Shaping a minibinder for a bacterial phosphotransferase IIB subunit

The binder covers a patch on the lactose/cellobiose-specific IIB subunit of a bacterial phosphotransferase system. A glycine-rich loop there runs into a helix bearing alanine, threonine and methionine, beside a second helical stretch with exposed leucine and threonine.

The target sequence: MKKILVACGTGMATSTMISEKIKGILEEKGIDCVINQCILSEIASNASNVDLIVTSMRVDEEYNAPVLLGTAFLTGINEEEATEKLLEILS

The starting binder, 66 residues long, faces this patch with its first and third helices: SRRERKEKIFERMLENATKFAKKLAGDNFDLDDLLGAGGDDDLDDFIKDFIADFVKEAKEILDFID

Backbone model:
Amino acid sequence: MKKILVACGTGMATSTMISEKIKGILEEKGIDCVINQCILSEIASNASNVDLIVTSMRVDEEYNAPVLLGTAFLTGINEEEATEKLLEILS
Amino acid sequence: SRRERKEKIFERMLENATKFAKKLAGDNFDLDDLLGAGGDDDLDDFIKDFIADFVKEAKEILDFID
């Protein structure tokens, strides 16, 4: 069971899109996951026990979990690279 | 130009978000009930609200993308 935190700005639409895209990728690979969402300012409060943090924008802070920039899942640009990194981190 | 590239990226984001919103409506709502209860206006409002929410952050994301 992999625990993923998706963090976006104020928009719920972007976090939902990223979350559903990640869920679809991991389901295809047979990886069980739980996805929680928060806003970027709340990452530290929500990241104490997660396997991965995915963000809609670059963040400069380090957390107790790897951070993946998830912009590709919204734009479709370089999505293959983002998928490879996602699977590498969670494999 | 960079401005033209960002406009094409934004258009693609909107297309992806629109397709996603339509799928979400179909998966989470009975489209026959939506069409019967207020018809096309209720479905259009759902998609419009989703896209409006999406656009608020998408513009910030575009400033981040080269």
């Amino acid at each position: 069971m992999k625990k993923i935190l998706v963090a976006c700005g104020t928009g719920m639409a972007t976090s939902t899109m990223i979350s559903e895209k990640i869920k679809g990728i991991l389901e295809e690979k047979g990886i069980d996951c739980v996805i929680n969402q928060c806003i970027l300012s709340e990452i530290a409060s929500n990241a104490s026990n997660v396997d991965l943090i995915v963000t809609s924008m670059r963040v400069d802070e380090e957390y107790n979990a790897p951070v993946l920039l998830g912009t590709a899942f919204l734009t479709g640009i370089n999505e293959e690279e983002a998928t490879e990194k996602l699977l590498e981190i969670l494999s | 130009s960079r401005r033209e590239r960002k406009e094409k990226i934004f258009e693609r984001m909107l297309e992806n978000a629109t397709k996603f919103a339509k799928k979400l409506a179909g998966d989470n709502f009975d489209l026959d009930d939506l069409l019967g209860a207020g018809g096309d206006d209720d479905l259009d409002d759902f998609i419009k609200d989703f896209i409006a929410d999406f656009v608020k952050e998408a513009k910030e994301i575009l400033d981040f993308i080269d």

All structures here are computed, so every effect on binding is a prediction and not a measurement. Each step makes replacements in the best design so far, initially the starting binder, and is compared with it.

1. Does the D45S, F64E variant represent a predicted improvement in binding? No, it is about level, and neither replacement is kept. Binder position 45, in helix 3, has no lasting contact with the target as either residue. Further along, Phe64 lies against target Arg58 and Leu69, whereas Glu64 meets target Met57. The aromatic ring at this end of the helix seems dispensable.

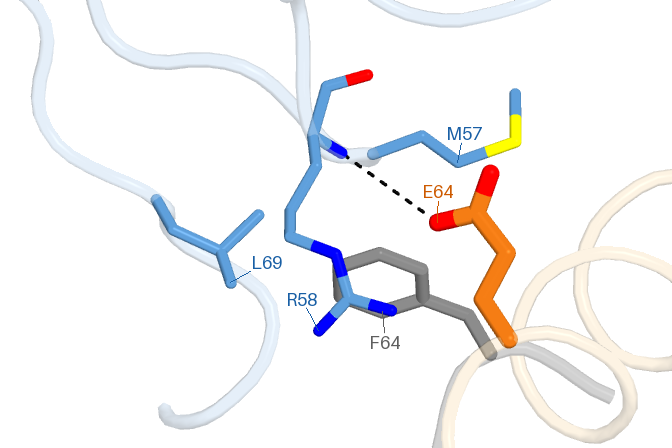
F64E near target Met57, Arg58 and Leu69, with the old side chain gray, the new one orange and target residues blue. In every panel, a dashed line is a polar contact in that particular model; a bond that most other predictions lack is treated as absent in the text.

2. Is M13Y with F54H and E60V likely to improve, impair or maintain binding? It likely impairs it severely, and is dropped. Beforehand, binder Met13 in helix 1 rests on target Leu74 and Thr75. In helix 3, Phe54 covers target Ala13, Thr14 and Met17, and Glu60 touches target Met57. The variant cannot be placed reliably, so its contacts are unknown. Bulkier tyrosine and more polar histidine may both suit these greasy spots poorly, but their effects cannot be separated.

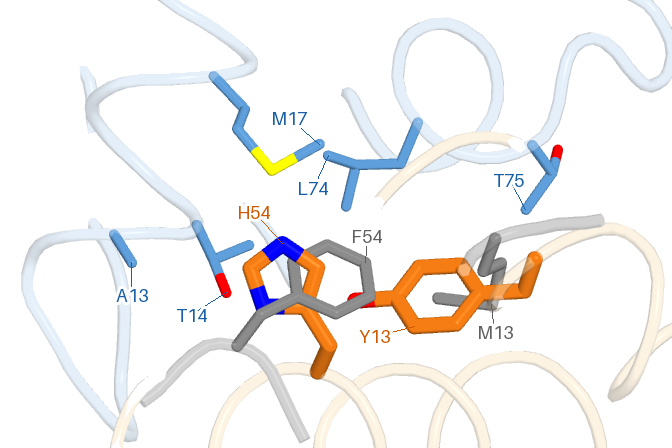
F54H and M13Y with target Ala13, Thr14, Met17, Leu74 and Thr75.

3. Could you tell me whether R12K, M13K and E57Q together tend to improve or spoil modelled binding? They spoil it badly, and are discarded. Binder Arg12 in helix 1 hydrogen-bonds to the backbone of target Thr75. Glu57 in helix 3 bonds to the target's Gly9 backbone, Thr14 and Ser56. No dependable arrangement emerges for the variant. Putting a charge on Met13's nonpolar seat could be responsible, as could removing Glu57's charge from among hydrogen-bond donors.

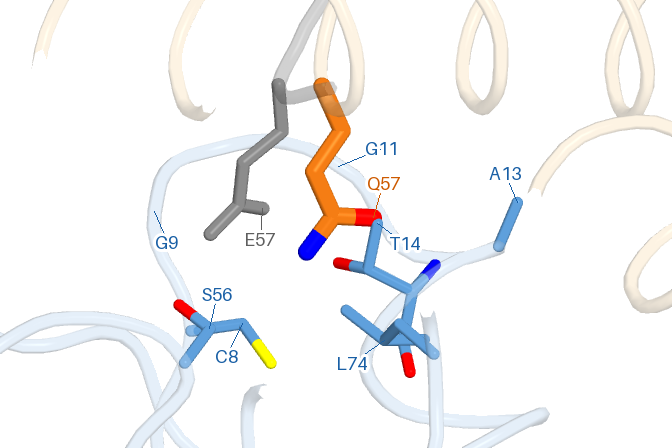
E57Q, with the variant laid onto the earlier design's pose, near target Cys8, Gly9, Thr14 and Ser56.

4. What is the predicted binding consequence of I9Y, F50L and D53I? Decline, and a large one, so none is retained. Binder Ile9 in helix 1 touches target Thr75 and Ile77, while Phe50 in helix 3 meets target Ala13 and Met17. Asp53 accepts hydrogen bonds from the backbone of target Met12 and Ala13. Isoleucine's side chain cannot do that, but with the variant's placement uncertain and two nonpolar contacts also altered, the cause stays open.

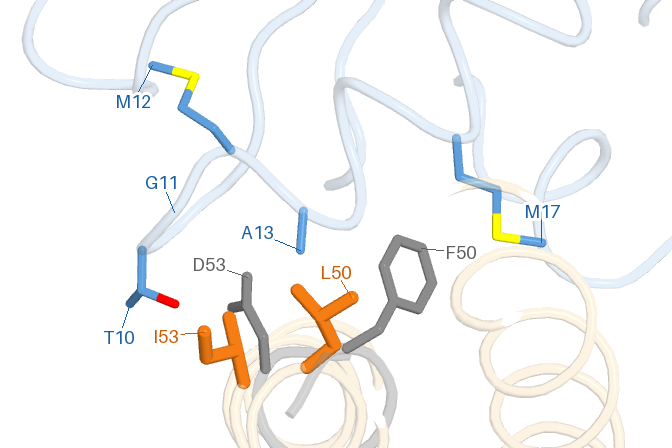
D53I and F50L beside target Gly11, Met12, Ala13 and Met17.

5. Should F50Y with F54I be considered a gain-of-binding variant? No, it is predicted to lose heavily and is set aside. These binder phenylalanines sit a turn apart, both over target Ala13 and Met17, and the model finds no convincing fit once they change. Tyrosine adds a hydroxyl and isoleucine exchanges a flat ring for a shorter, branched group, so greasiness alone may not be enough here.

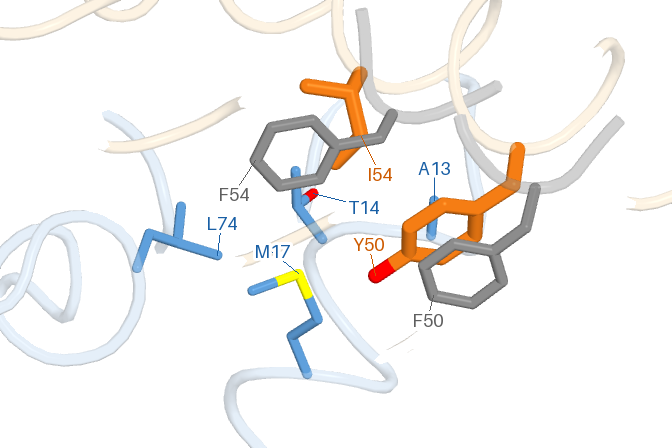
F54I and F50Y with target Ala13, Thr14, Met17 and Leu74.

6. Does I9L with D53Q and F64S improve predicted binding? Yes, and this becomes the best design so far. Binder Leu9 only grazes target Thr75 and Ile77. Gln53 stays against target Ala13 but gives up aspartate's backbone hydrogen bonds, and Ser64 touches target Met57 instead of Arg58 and Leu69. Elsewhere, binder Asn16 gains a hydrogen bond to the backbone of target Leu74, Phe54 reaches that same leucine, and Glu57 moves from target Cys8 and Gly9 toward Gly11. The benefit may come from this resettling, though no single replacement can claim it.

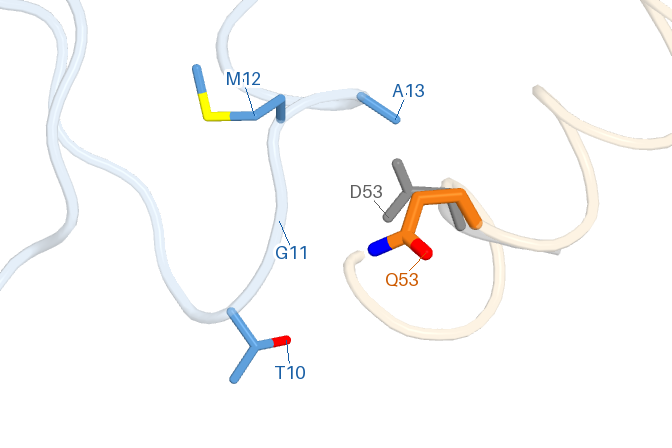
D53Q beside target Thr10, Gly11, Met12 and Ala13.

7. Would you expect M13S with S64L to improve, impair or maintain binding? It likely impairs it greatly, and is not kept. The contacts of binder Met13 with target Leu74 and Thr75, and of Ser64 with target Met57, give way to an unresolved interface. Serine is short and polar, so it plausibly leaves methionine's seat empty, although Leu64 may share the blame.

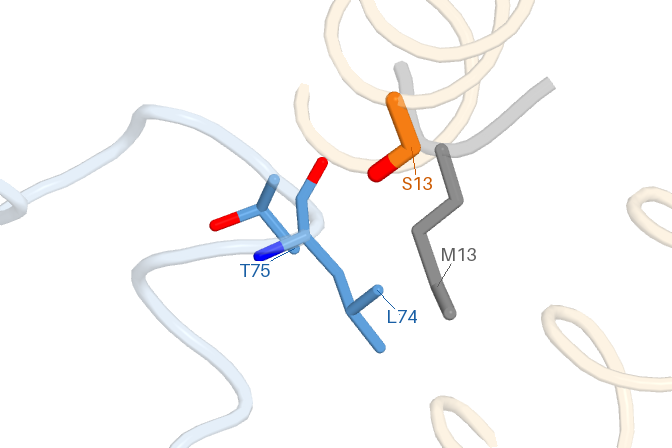
M13S next to target Leu74 and Thr75.

8. Do Q53A and F54N tend to improve or spoil binding in the model? They spoil it markedly, and both are dropped. Binder Gln53 touches target Ala13, and Phe54 spans target Ala13, Thr14, Met17 and Leu74. The variant has no trustworthy docking. A small polar asparagine could hardly cover so broad a nonpolar surface, which makes it the likelier culprit.

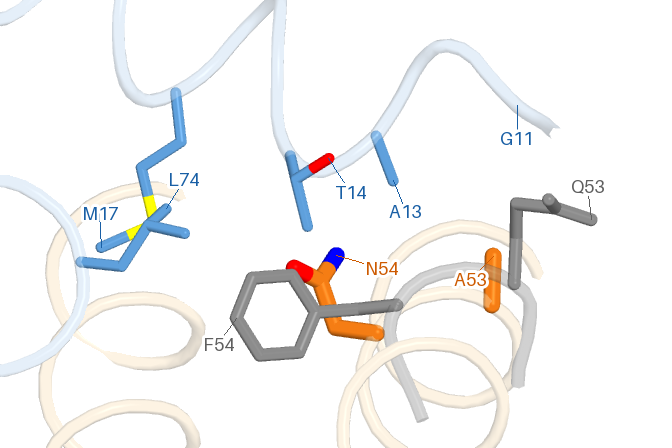
F54N and Q53A, with the variant laid onto the earlier design's pose, near target Ala13, Thr14, Met17 and Leu74.

9. What verdict describes the computed effect of L9Y with E57L on binding? Decline, a steep one, so the pair is discarded. Binder Leu9 has only slight contact to lose. Glu57, however, now hydrogen-bonds to the backbone of target Met12, Ala13 and Thr14, and to the Thr14 side chain. The first turn of a helix exposes backbone NH groups that welcome a carboxylate, and leucine cannot satisfy them. That reading is an inference, since the variant's position is unclear and Tyr9 could also interfere.

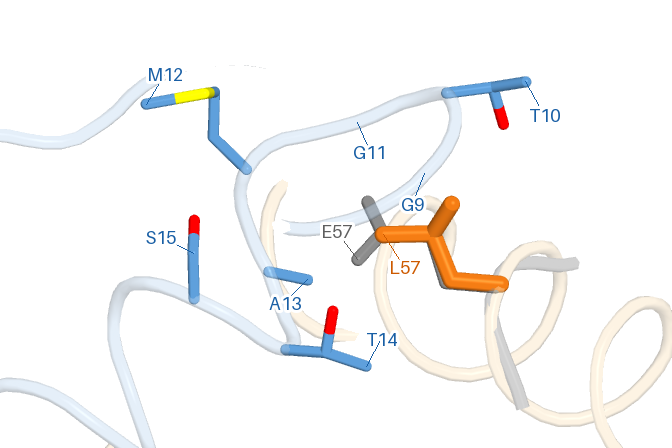
E57L, with the variant laid onto the earlier design's pose, against target Gly9 through Ser15.

10. Should A17V, F20L and F50P count as a predicted gain in binding? No, they bring a large loss and are left behind. In binder helix 1, Ala17 brushes target Met17 and Phe20 lies across target Thr16, Met17 and Glu20. Phe50 touches target Ala13. The modelled complex becomes too uncertain to read. Two rings disappear, valine adds bulk, and proline may disrupt helix 3.

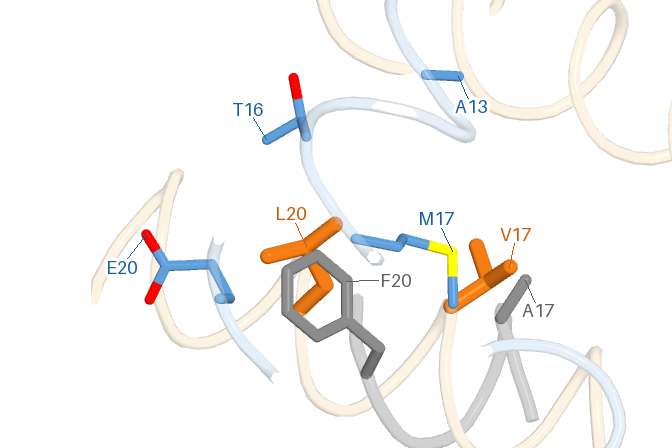
F20L and A17V with target Ala13, Thr16, Met17 and Glu20.

11. Does R5Y with E60I represent an improvement in modelled binding? No, it is neither clearly better nor worse, and the best design so far stands. Binder position 5, in helix 1, makes no consistent target contact either way. Glu60 hydrogen-bonds to the backbone and side chain of target Thr10, whereas Ile60 leans on target Met57, and binder Phe54 loses touch with target Leu74. Those hydrogen bonds appear replaceable, perhaps offset by the nonpolar contact.

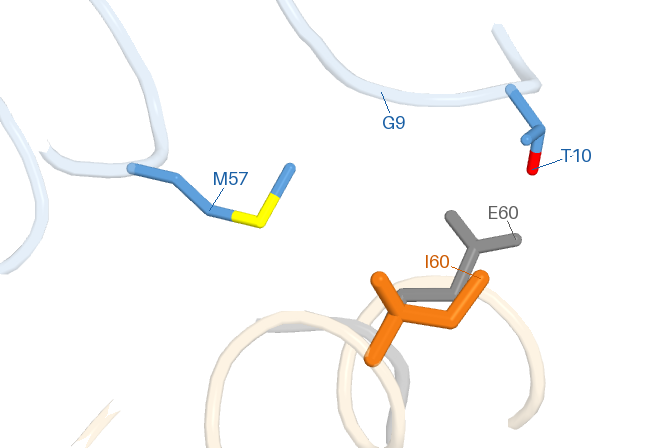
E60I near target Gly9, Thr10 and Met57.

12. Are A17L, Q53G and E60P likely to improve, impair or maintain binding? They likely impair it greatly, and are not carried forward. Binder Leu17 skims target Met17 just as alanine does, and Gly53 retains only a faint contact with target Ala13. Pro60 loses the bonds to target Thr10 and scarcely reaches target Met57, while Phe50 picks up target Thr16. Since step 11 tolerates losing those bonds, a better guess is that glycine and proline destabilize helix 3, or that leucine crowds position 17.

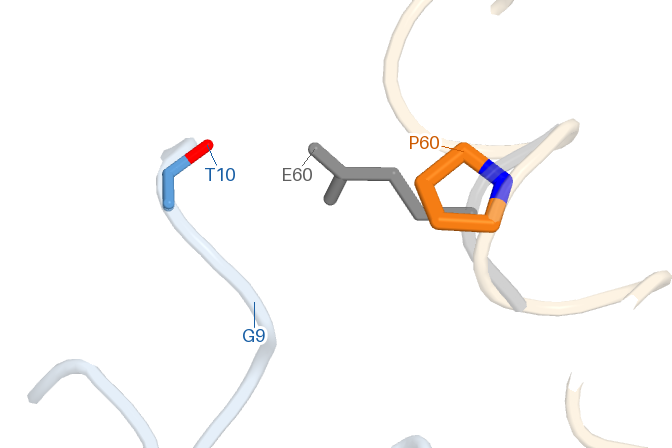
E60P beside target Gly9 and Thr10.

13. Could you say whether R12Y with E57D tends to improve or spoil predicted binding? It tends to spoil it, and is dropped. Binder Tyr12 loses arginine's bond to the target Thr75 backbone and its contact with Ile77, only brushing Leu74 and Thr75. Asp57 keeps a hydrogen bond to target Thr14 but none to the backbone, probably because it is one carbon shorter. Binder Asn16 also loses its bonds to target Leu74 and Thr75. New contacts from binder Leu9, Ala17 and Phe50 apparently do not compensate.

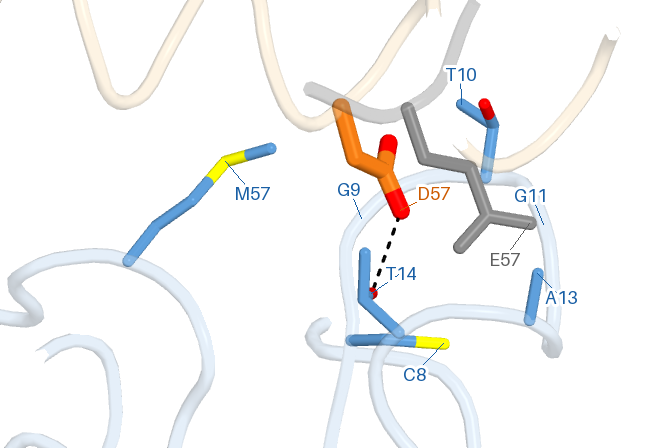
E57D with target Gly11, Ala13, Thr14 and their neighbors.

14. What is the expected binding consequence of R12K with A17G? Improvement, making this the best design so far. Binder Lys12 rests against target Thr75, without arginine's hydrogen bond or its contact with target Ile77. Gly17, like alanine, hardly meets target Met17, and binder Ile61 loses contact with target Met57. The contacts do not explain the gain. It does suggest that R12K is not the main problem in step 3.

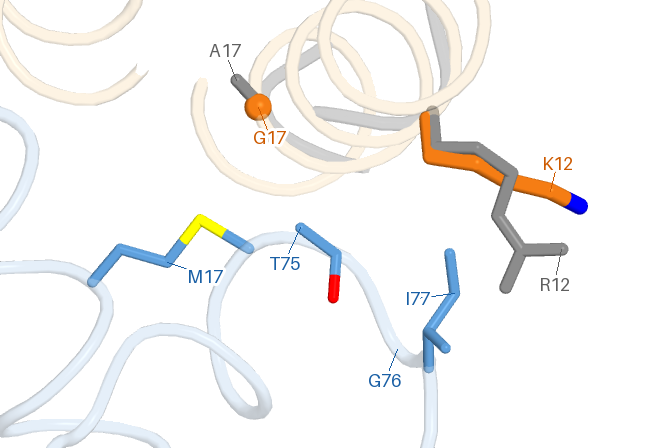
R12K and A17G with target Met17, Thr75, Gly76 and Ile77.

15. Should D45R with D66Q be considered a gain-of-binding variant? Yes, it is predicted to gain, and becomes the best design so far. Neither binder position 45 in helix 3 nor position 66 in the terminal loop holds a target contact, before or after. Yet binder Leu9 settles onto target Thr75 and Ile61 returns to target Met57. The effect seems indirect, possibly because an acidic binder becomes less negative opposite a target that is also acidic overall.

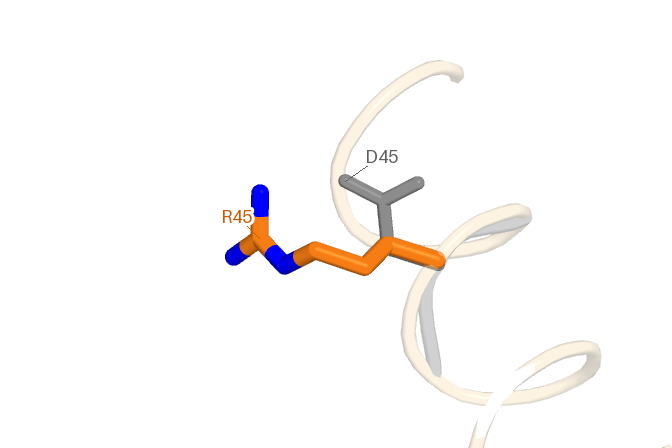
D45R, with no target residue close enough to be drawn.

16. Do K8Y, K12R and M13I together improve predicted binding? No, they are a regression and are not kept. In binder helix 1, Tyr8 reaches target Ile77, where lysine has no stable contact. Arg12 touches target Thr75 as lysine does, and Ile13 keeps methionine's partners, target Leu74 and Thr75. The contacts give no clear reason for the loss, though branched isoleucine may fit less snugly than flexible methionine.

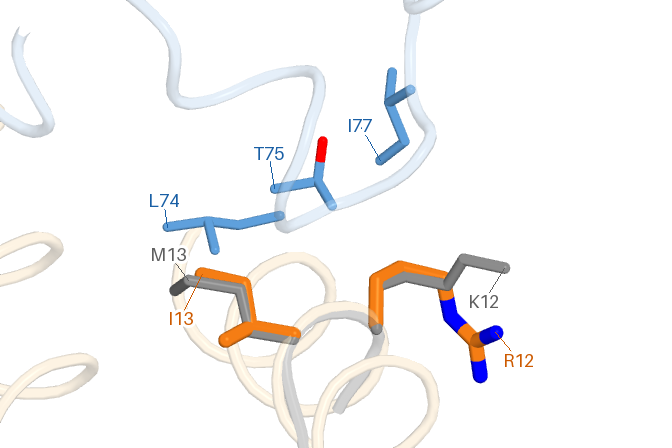
K12R and M13I with target Leu74, Thr75 and Ile77.

The overall best comes from step 15 and carries I9L, R12K, A17G, D45R, D53Q, F64S and D66Q. It is predicted to bind far better than the start, with a confidently modelled interface.

Its sequence: SRRERKEKLFEKMLENGTKFAKKLAGDNFDLDDLLGAGGDDDLDRFIKDFIAQFVKEAKEILDSIQ

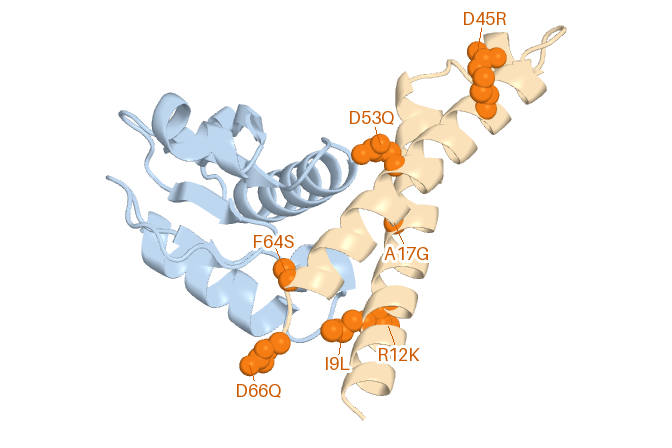
The whole final complex, with the target pale blue, the binder pale orange and side chains that differ from the start as orange spheres.

What does this target want from a binder? The predictions favor glutamate at binder position 57, long and charged enough to cap the backbone of target Met12 through Thr14. Around it they favor phenylalanines at binder positions 20, 50 and 54, covering the target helix around Ala13 and Met17. Against target Leu74 and Thr75, they favor binder Met13 for nonpolar contact and Asn16 for backbone hydrogen bonds, flanked by Leu9 and Lys12.

Binder Gln53, a very small residue at 17 and less negative charge away from the interface accompany the predicted gains, while positions 60 and 64 allow some variety. The models disfavor changing Met13, Glu57 or those three phenylalanines, and putting proline in helix 3. Because every step combines replacements, each preference for a single position remains an inference.